Edits to a helical minibinder against a Hymenobacter sorting domain protein

The starting design was an 86-residue minibinder that laid two helices across strands and loops of its target, a secretion system C-terminal sorting domain-containing protein from Hymenobacter.

Target sequence: MSIPAAIAQPATKPTAKTALEEKSLLVFPNPSTGIVHISISGAEGRKMELRILNVIGTVIYRESLTELNDRFTKTLDLSKFASGLYYVKLESDESSTMRKLVIR

Starting design: SKREALAMLRMIARQTLKAFRRALKGVSEAEARELLREMIENAREVMAEHVRENPEVSRKDGRRAFRRFRRKIRREFREWRRRNNQ

Modelled complex:
Amino acid sequence: MSIPAAIAQPATKPTAKTALEEKSLLVFPNPSTGIVHISISGAEGRKMELRILNVIGTVIYRESLTELNDRFTKTLDLSKFASGLYYVKLESDESSTMRKLVIR
Amino acid sequence: SKREALAMLRMIARQTLKAFRRALKGVSEAEARELLREMIENAREVMAEHVRENPEVSRKDGRRAFRRFRRKIRREFREWRRRNNQ
């Protein structure tokens, strides 16, 4: 019988100066009527790529993010795209974070 | 900082309320009620994630922000329903 992996992740403490800061990716509102706010923190000094994909993997939005000093907040109007499920991905050389987004 | 993290909770609430108001145009009461439930639950999830990732914000601060938001969005729905019942 397999054990679900849902509880295996304790909170990590960012304590050392050389430790990577934990990145934050927020996507709201969800559901959205097309206007979406994306907030990224903890990506200082890293090159990041922001992508939004539909369920079959088509990239409908792409932006390279460089020289992020503190918090980056972006407002997007996605109302021209079909209602449905999308994925917001934030990627770097070292990490990948993803959030689900529903557009109605 | 704590101030910035608290401001994010407020931004989540404000933008969700704004989107709700826009989404209420031209929908039935049944559709509006479903949207209300969905937007409340997803705002709860986003705020909870923010609190987990920002330890300078207490869980109590997160609950307070969410409850204030929930009162406001439910008030918006009641006012919309009143205007749309003739």

All structures and changes in binding described here were predictions, with nothing measured.

On the binder's first helix, M8, M11, I12 and Q15 surrounded target F28, Q15 hydrogen-bonded to target H37, and T16 and A19 rested on target P29. On its second helix, N42 hydrogen-bonded to the backbone of target N30, while E38 and E49 formed salt bridges with target R104 and R99, respectively. Below, residues belong to the binder unless marked as the target's.

1. The first candidate combined T16N with L35A and ranked worse than the start. T16 had rested on target P29 and L35 on target R104, and the edited binder could not be placed reliably. Lost packing at either site could have been responsible.

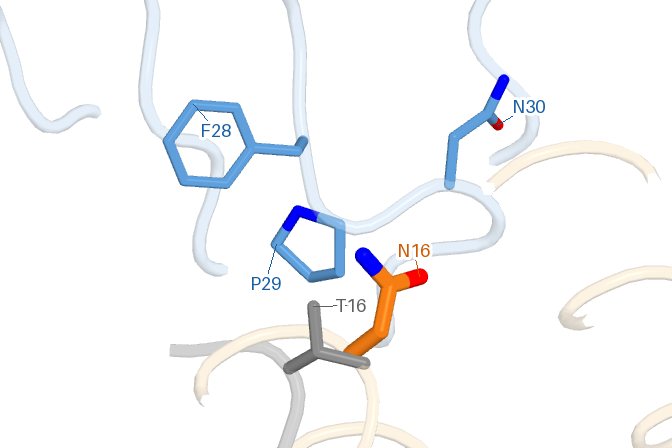
T16N near target F28, P29 and N30, with the old side chain in gray, the new one in orange and target residues in blue. Throughout, dashed lines are the polar contacts of just the one model drawn; some don't hold up in repeat predictions, and the text doesn't count them.

2. K18R, on the first helix, was predicted to be neutral. Neither side chain engaged the target consistently, and the charge was conserved. The salt bridge from E38 to target R104 disappeared without evident cost, and the start remained the incumbent.

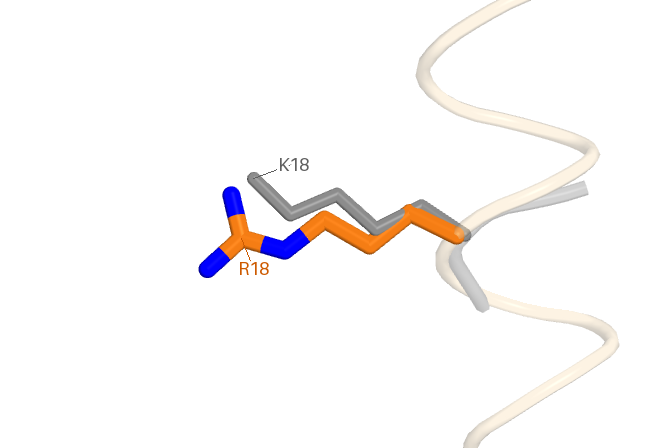
K18R, with no target residue near enough to draw.

3. M8H underperformed in silico. Methionine had lain against target L26, F28 and S39, whereas histidine left the binding mode uncertain. A rigid, polar ring probably suited this largely hydrophobic strand surface less well than a flexible, nonpolar chain.

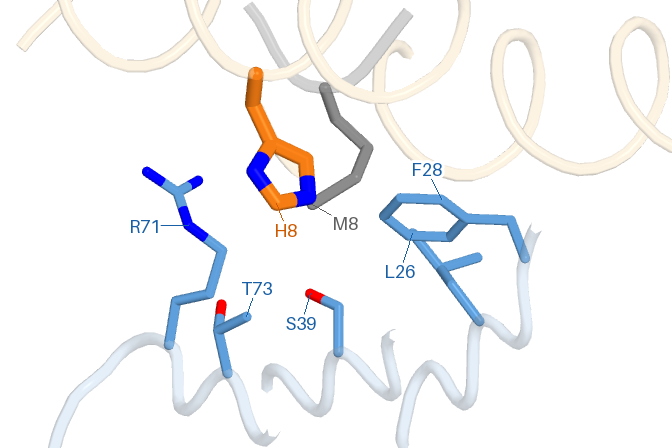
M8H among target L26, F28 and S39.

4. Q15D ranked about level with the incumbent and was not kept. Aspartate still hydrogen-bonded to target H37 but gave up the contact with target F28, and H50 came away from target L26. The hydrogen bond may have mattered more here than side-chain length.

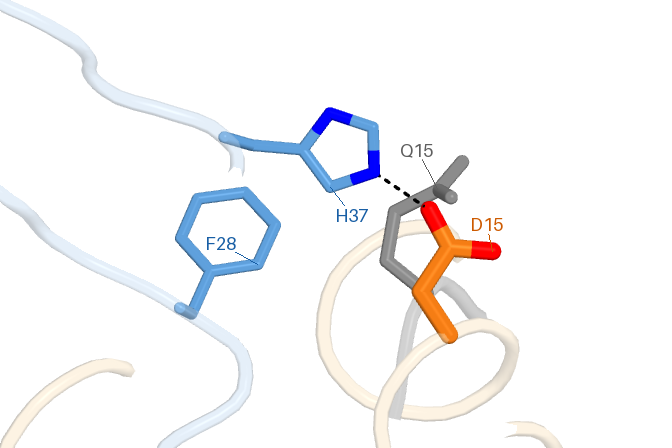
Q15D beside target F28 and H37.

5. L24T with E34D was predicted to boost binding greatly, and this candidate became the incumbent. Position 24, on the first helix, had no lasting target contact before or after, while position 34, on the second, lost a glancing one with target R104. Elsewhere, E53 settled against target S24 and E38 lost its salt bridge. These contacts did not explain so large a gain, and neither edit was tested alone.

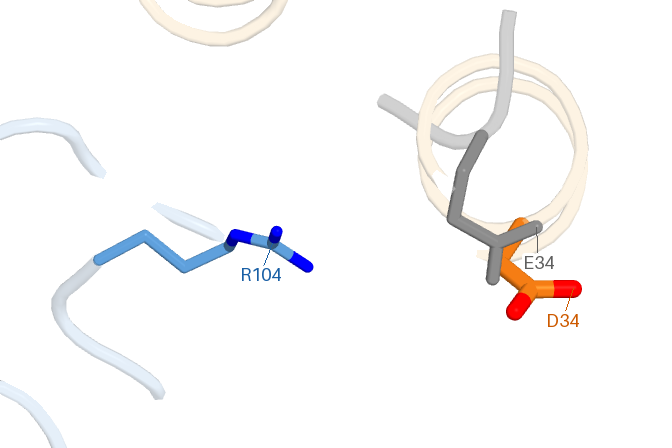
E34D and target R104.

6. E53A, on the second helix, ranked better and was carried forward. Glutamate had pressed against target S24, whereas alanine only grazed target E22, S24 and S41; M8 also gained packing against target L26. Removing an acid near target E22 may have eased repulsion or spared the cost of desolvating a charge.

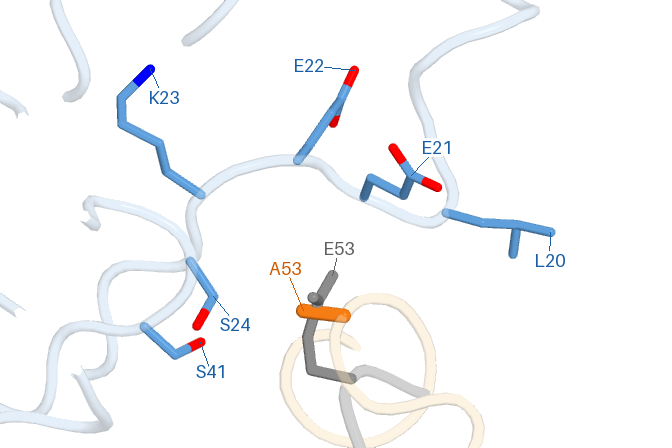
E53A near target E22, K23, S24 and S41.

7. E49K was predicted to be strongly deleterious. Glutamate had lain across target S24 and L26 while pairing with target R99, and with lysine no dependable pose emerged. The charge reversal presumably turned attraction to that arginine into repulsion.

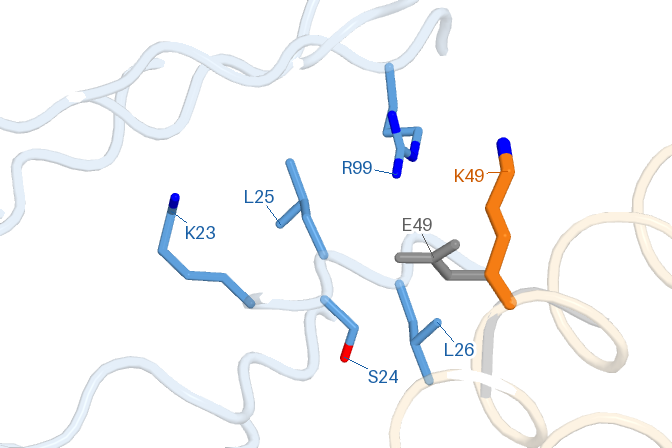
E49K laid onto the earlier design's pose, with target S24, L26 and R99.

8. V46W ranked far worse than the incumbent. Valine, on the second helix, had sat against target L26 and F28. Tryptophan kept those neighbours, reached target V27 and R99, and hydrogen-bonded to the backbone of target V27. The added contacts did not account for the drop, though the bulky indole may have crowded a site that valine already filled.

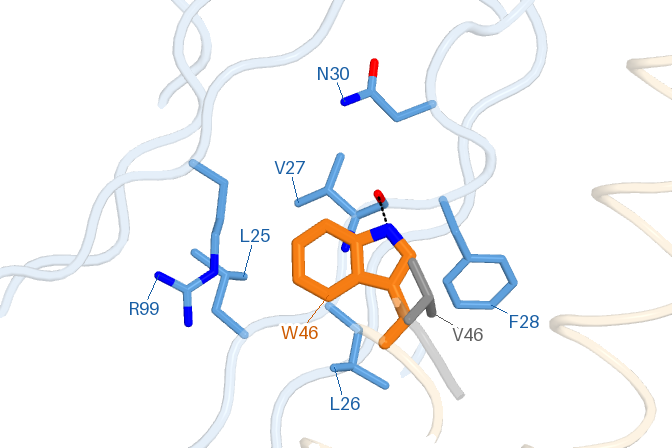
V46W with target L26, V27, F28 and R99.

9. E49A was predicted to diminish binding sharply. Alanine only brushed target L26, losing both the contact with target S24 and the salt bridge to target R99. Since it introduced no opposing charge, the result suggested that glutamate's own interactions were valuable.

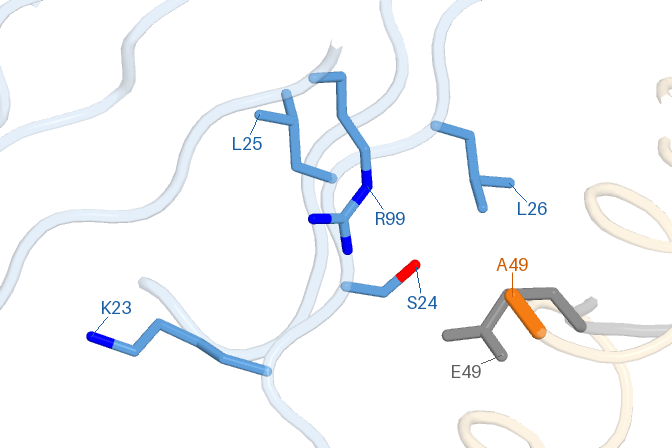
E49A near target S24, L26 and R99.

10. I12M was markedly inferior by the score. Methionine still met target F28, as isoleucine had, but M8 lost its contact with target L26 and Q15 its contact with target F28. Isoleucine's branched shape may have seated the first helix in a way that hydrophobicity alone could not.

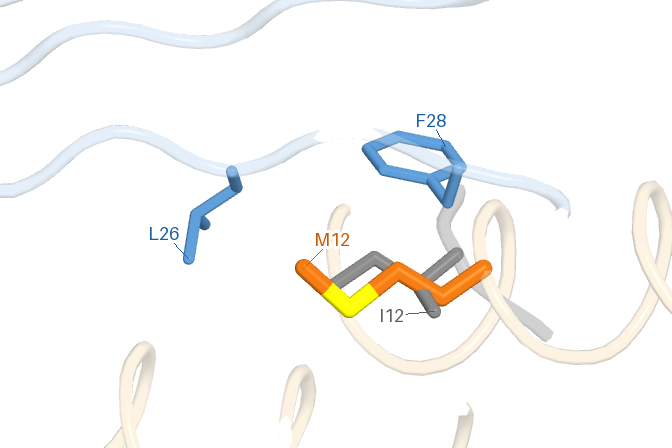
I12M beside target L26 and F28.

11. E49W underperformed by a wide margin in silico. Tryptophan lay against target L26 and R99, and A53 picked up target K23, but the salt bridge and the contact with target S24 were gone. Basic, small and aromatic replacements had all fared poorly, pointing to a need for the carboxylate.

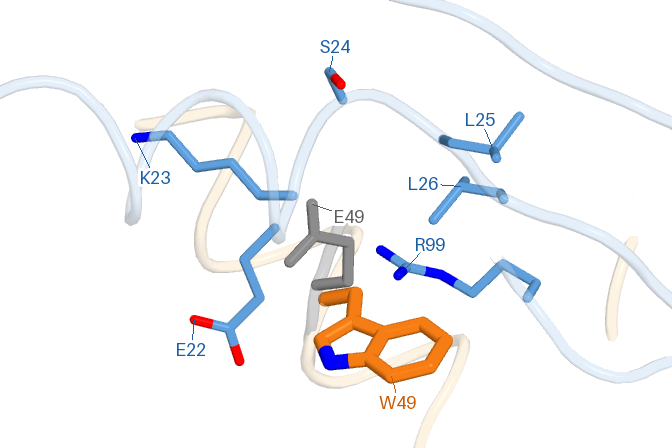
E49W with target K23, S24, L26 and R99.

12. R22W together with L35D ranked worse. On the first helix, arginine had leaned on target T33, which tryptophan scarcely reached. Aspartate at 35 exchanged leucine's packing against target P31 and R104 for a salt bridge to that arginine. The ion pair apparently did not make up for the lost packing, although the effects of the two edits could not be separated.

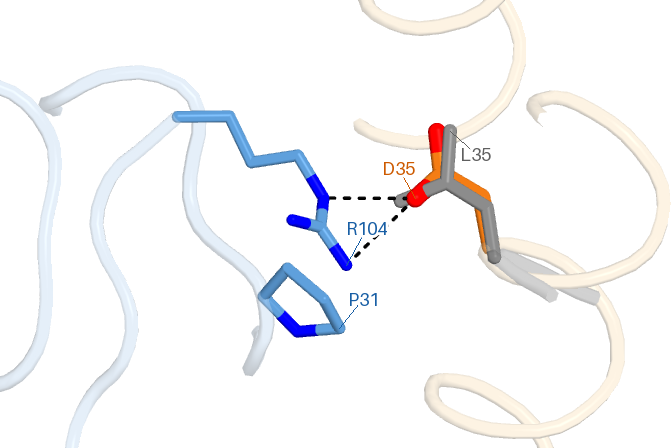
L35D near target P31 and R104.

13. E38Q was predicted to be deleterious. In the incumbent, glutamate had rested on target P31. The candidate adopted a different pose, with glutamine hydrogen-bonded to the backbone of target I56. The negative charge may have helped orient the binder, even without a steady salt bridge.

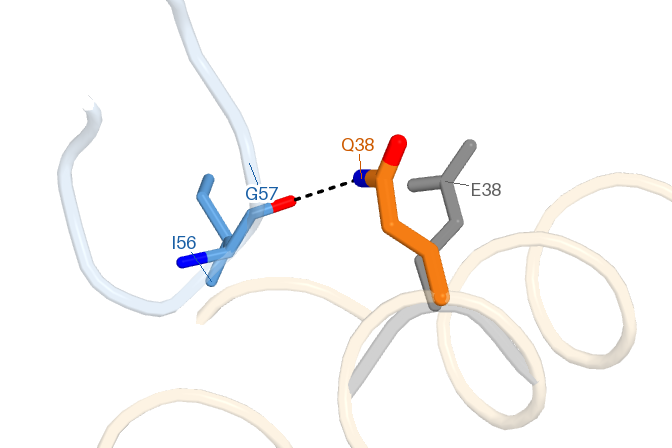
E38Q near target I56 and G57, with the old binder laid onto the new pose.

14. L35M left predicted binding essentially unchanged, so leucine stayed. Methionine covered target P31 and R104 just as leucine had, suggesting that this position tolerated different nonpolar shapes of similar size.

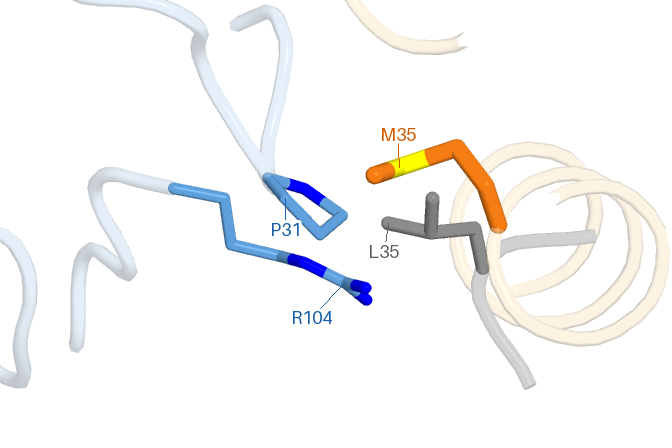
L35M beside target P31 and R104.

15. The candidate carrying N42H and R52Y was inferior by the score. Histidine moved the backbone hydrogen bond from target N30 to target V27 and leaned on target F28, which V46 no longer contacted. Farther along the second helix, tyrosine skimmed target E22, where arginine had made no lasting contact. The rearrangement around position 42 was a plausible cause, but neither edit was isolated.

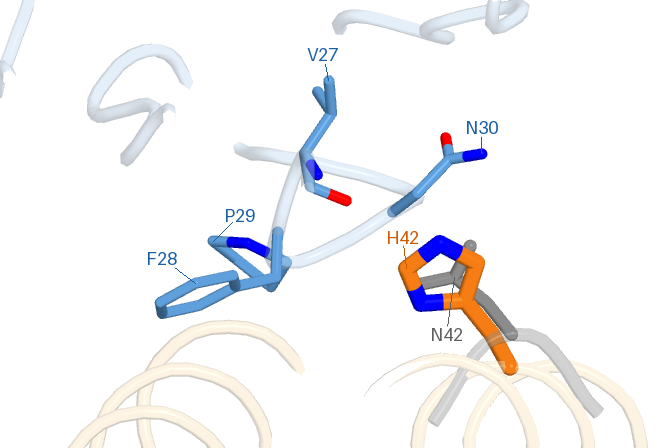
N42H with target V27, F28, P29 and N30.

16. A23L, on the first helix, was predicted to be beneficial and joined the incumbent. Alanine had hardly reached target T33, whereas leucine lay along the target loop at P31, S32 and T33. M8 gained contact with target S39, while E38 left target P31. The larger side chain probably filled spare room against the loop.

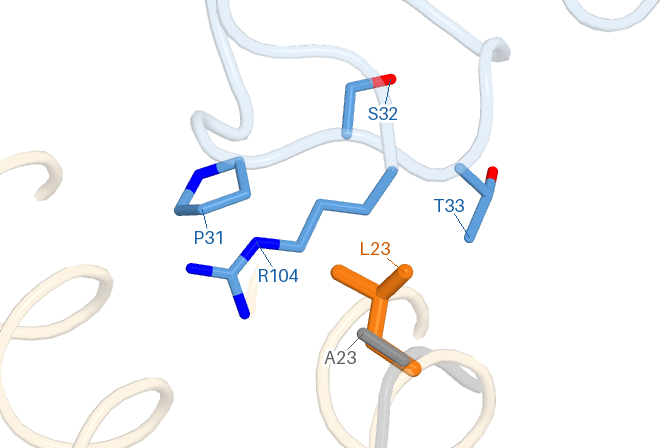
A23L near target P31, S32 and T33.

17. V46Y with A53E ranked far worse. Like tryptophan before it, tyrosine extended beyond valine's contacts to reach target R99 and hydrogen-bond to the backbone of target V27. E53 returned to target S24 and E38 to target P31, while N42 lost packing against target N30. Both edits may have hurt, since an aromatic at 46 and glutamate at 53 had each been disfavored separately.

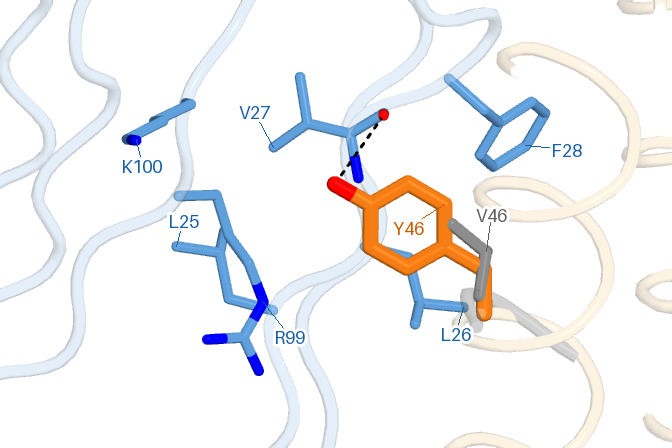
V46Y among target L26, V27, F28 and R99.

18. N42Q was predicted to diminish binding. Glutamine still touched and hydrogen-bonded to target N30, but the bond no longer went to the backbone. E38 moved onto target P31 and lost the salt bridge to target R104, which was present again in this incumbent. The extra methylene probably spoiled a geometry that suited asparagine.

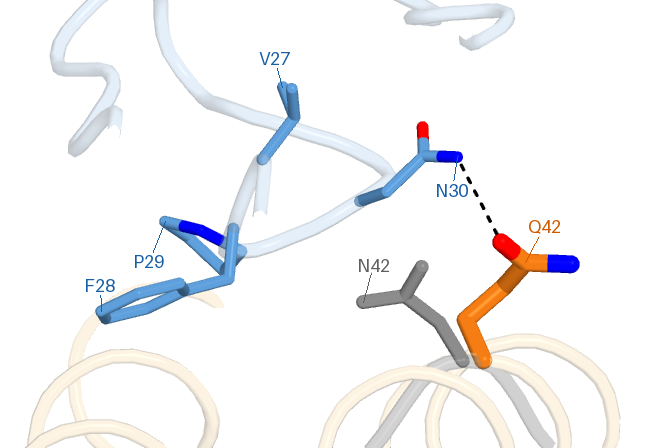
N42Q beside target V27, F28, P29 and N30.

The best design overall was candidate 16, which carried L24T, E34D, E53A and A23L. It ranked far better than the start, and its interface was predicted with confidence.

Final design: SKREALAMLRMIARQTLKAFRRLTKGVSEAEARDLLREMIENAREVMAEHVRANPEVSRKDGRRAFRRFRRKIRREFREWRRRNNQ

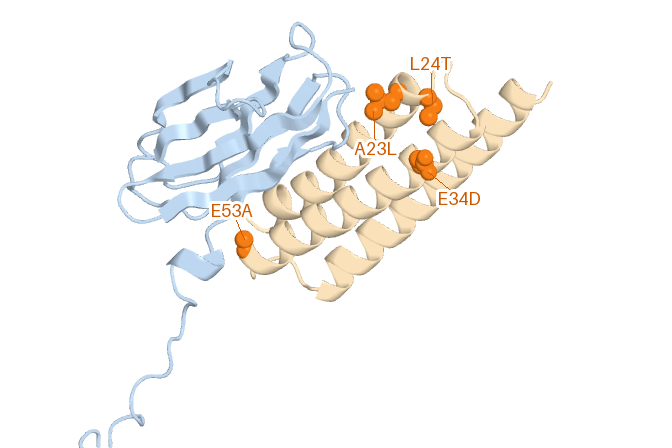
The final complex, with the target in pale blue, the binder in pale orange and side chains that differ from the start as orange spheres.

Against this target, the predictions favored a closely fitted nonpolar core over target L26 and F28, built from M8, M11, I12 and V46. Histidine at 8, methionine at 12 and a large aromatic at 46 were all disfavored. Along the target loop from P31 to T33, they preferred leucine to alanine at 23 and accepted leucine or methionine at 35.

Around that core, they favored glutamate at 49 for target R99, asparagine at 42 for the backbone of target N30, and glutamate at 38 near target R104. Either glutamine or aspartate at 15 served as a partner for target H37. Alanine was preferred to glutamate at 53, and T24 with D34 was favored as a pair for reasons the contacts left open. The edits to avoid, by these predictions, were those that removed the acid at 38 or 49, lengthened the side chain at 42, or added bulk where the core was already in contact.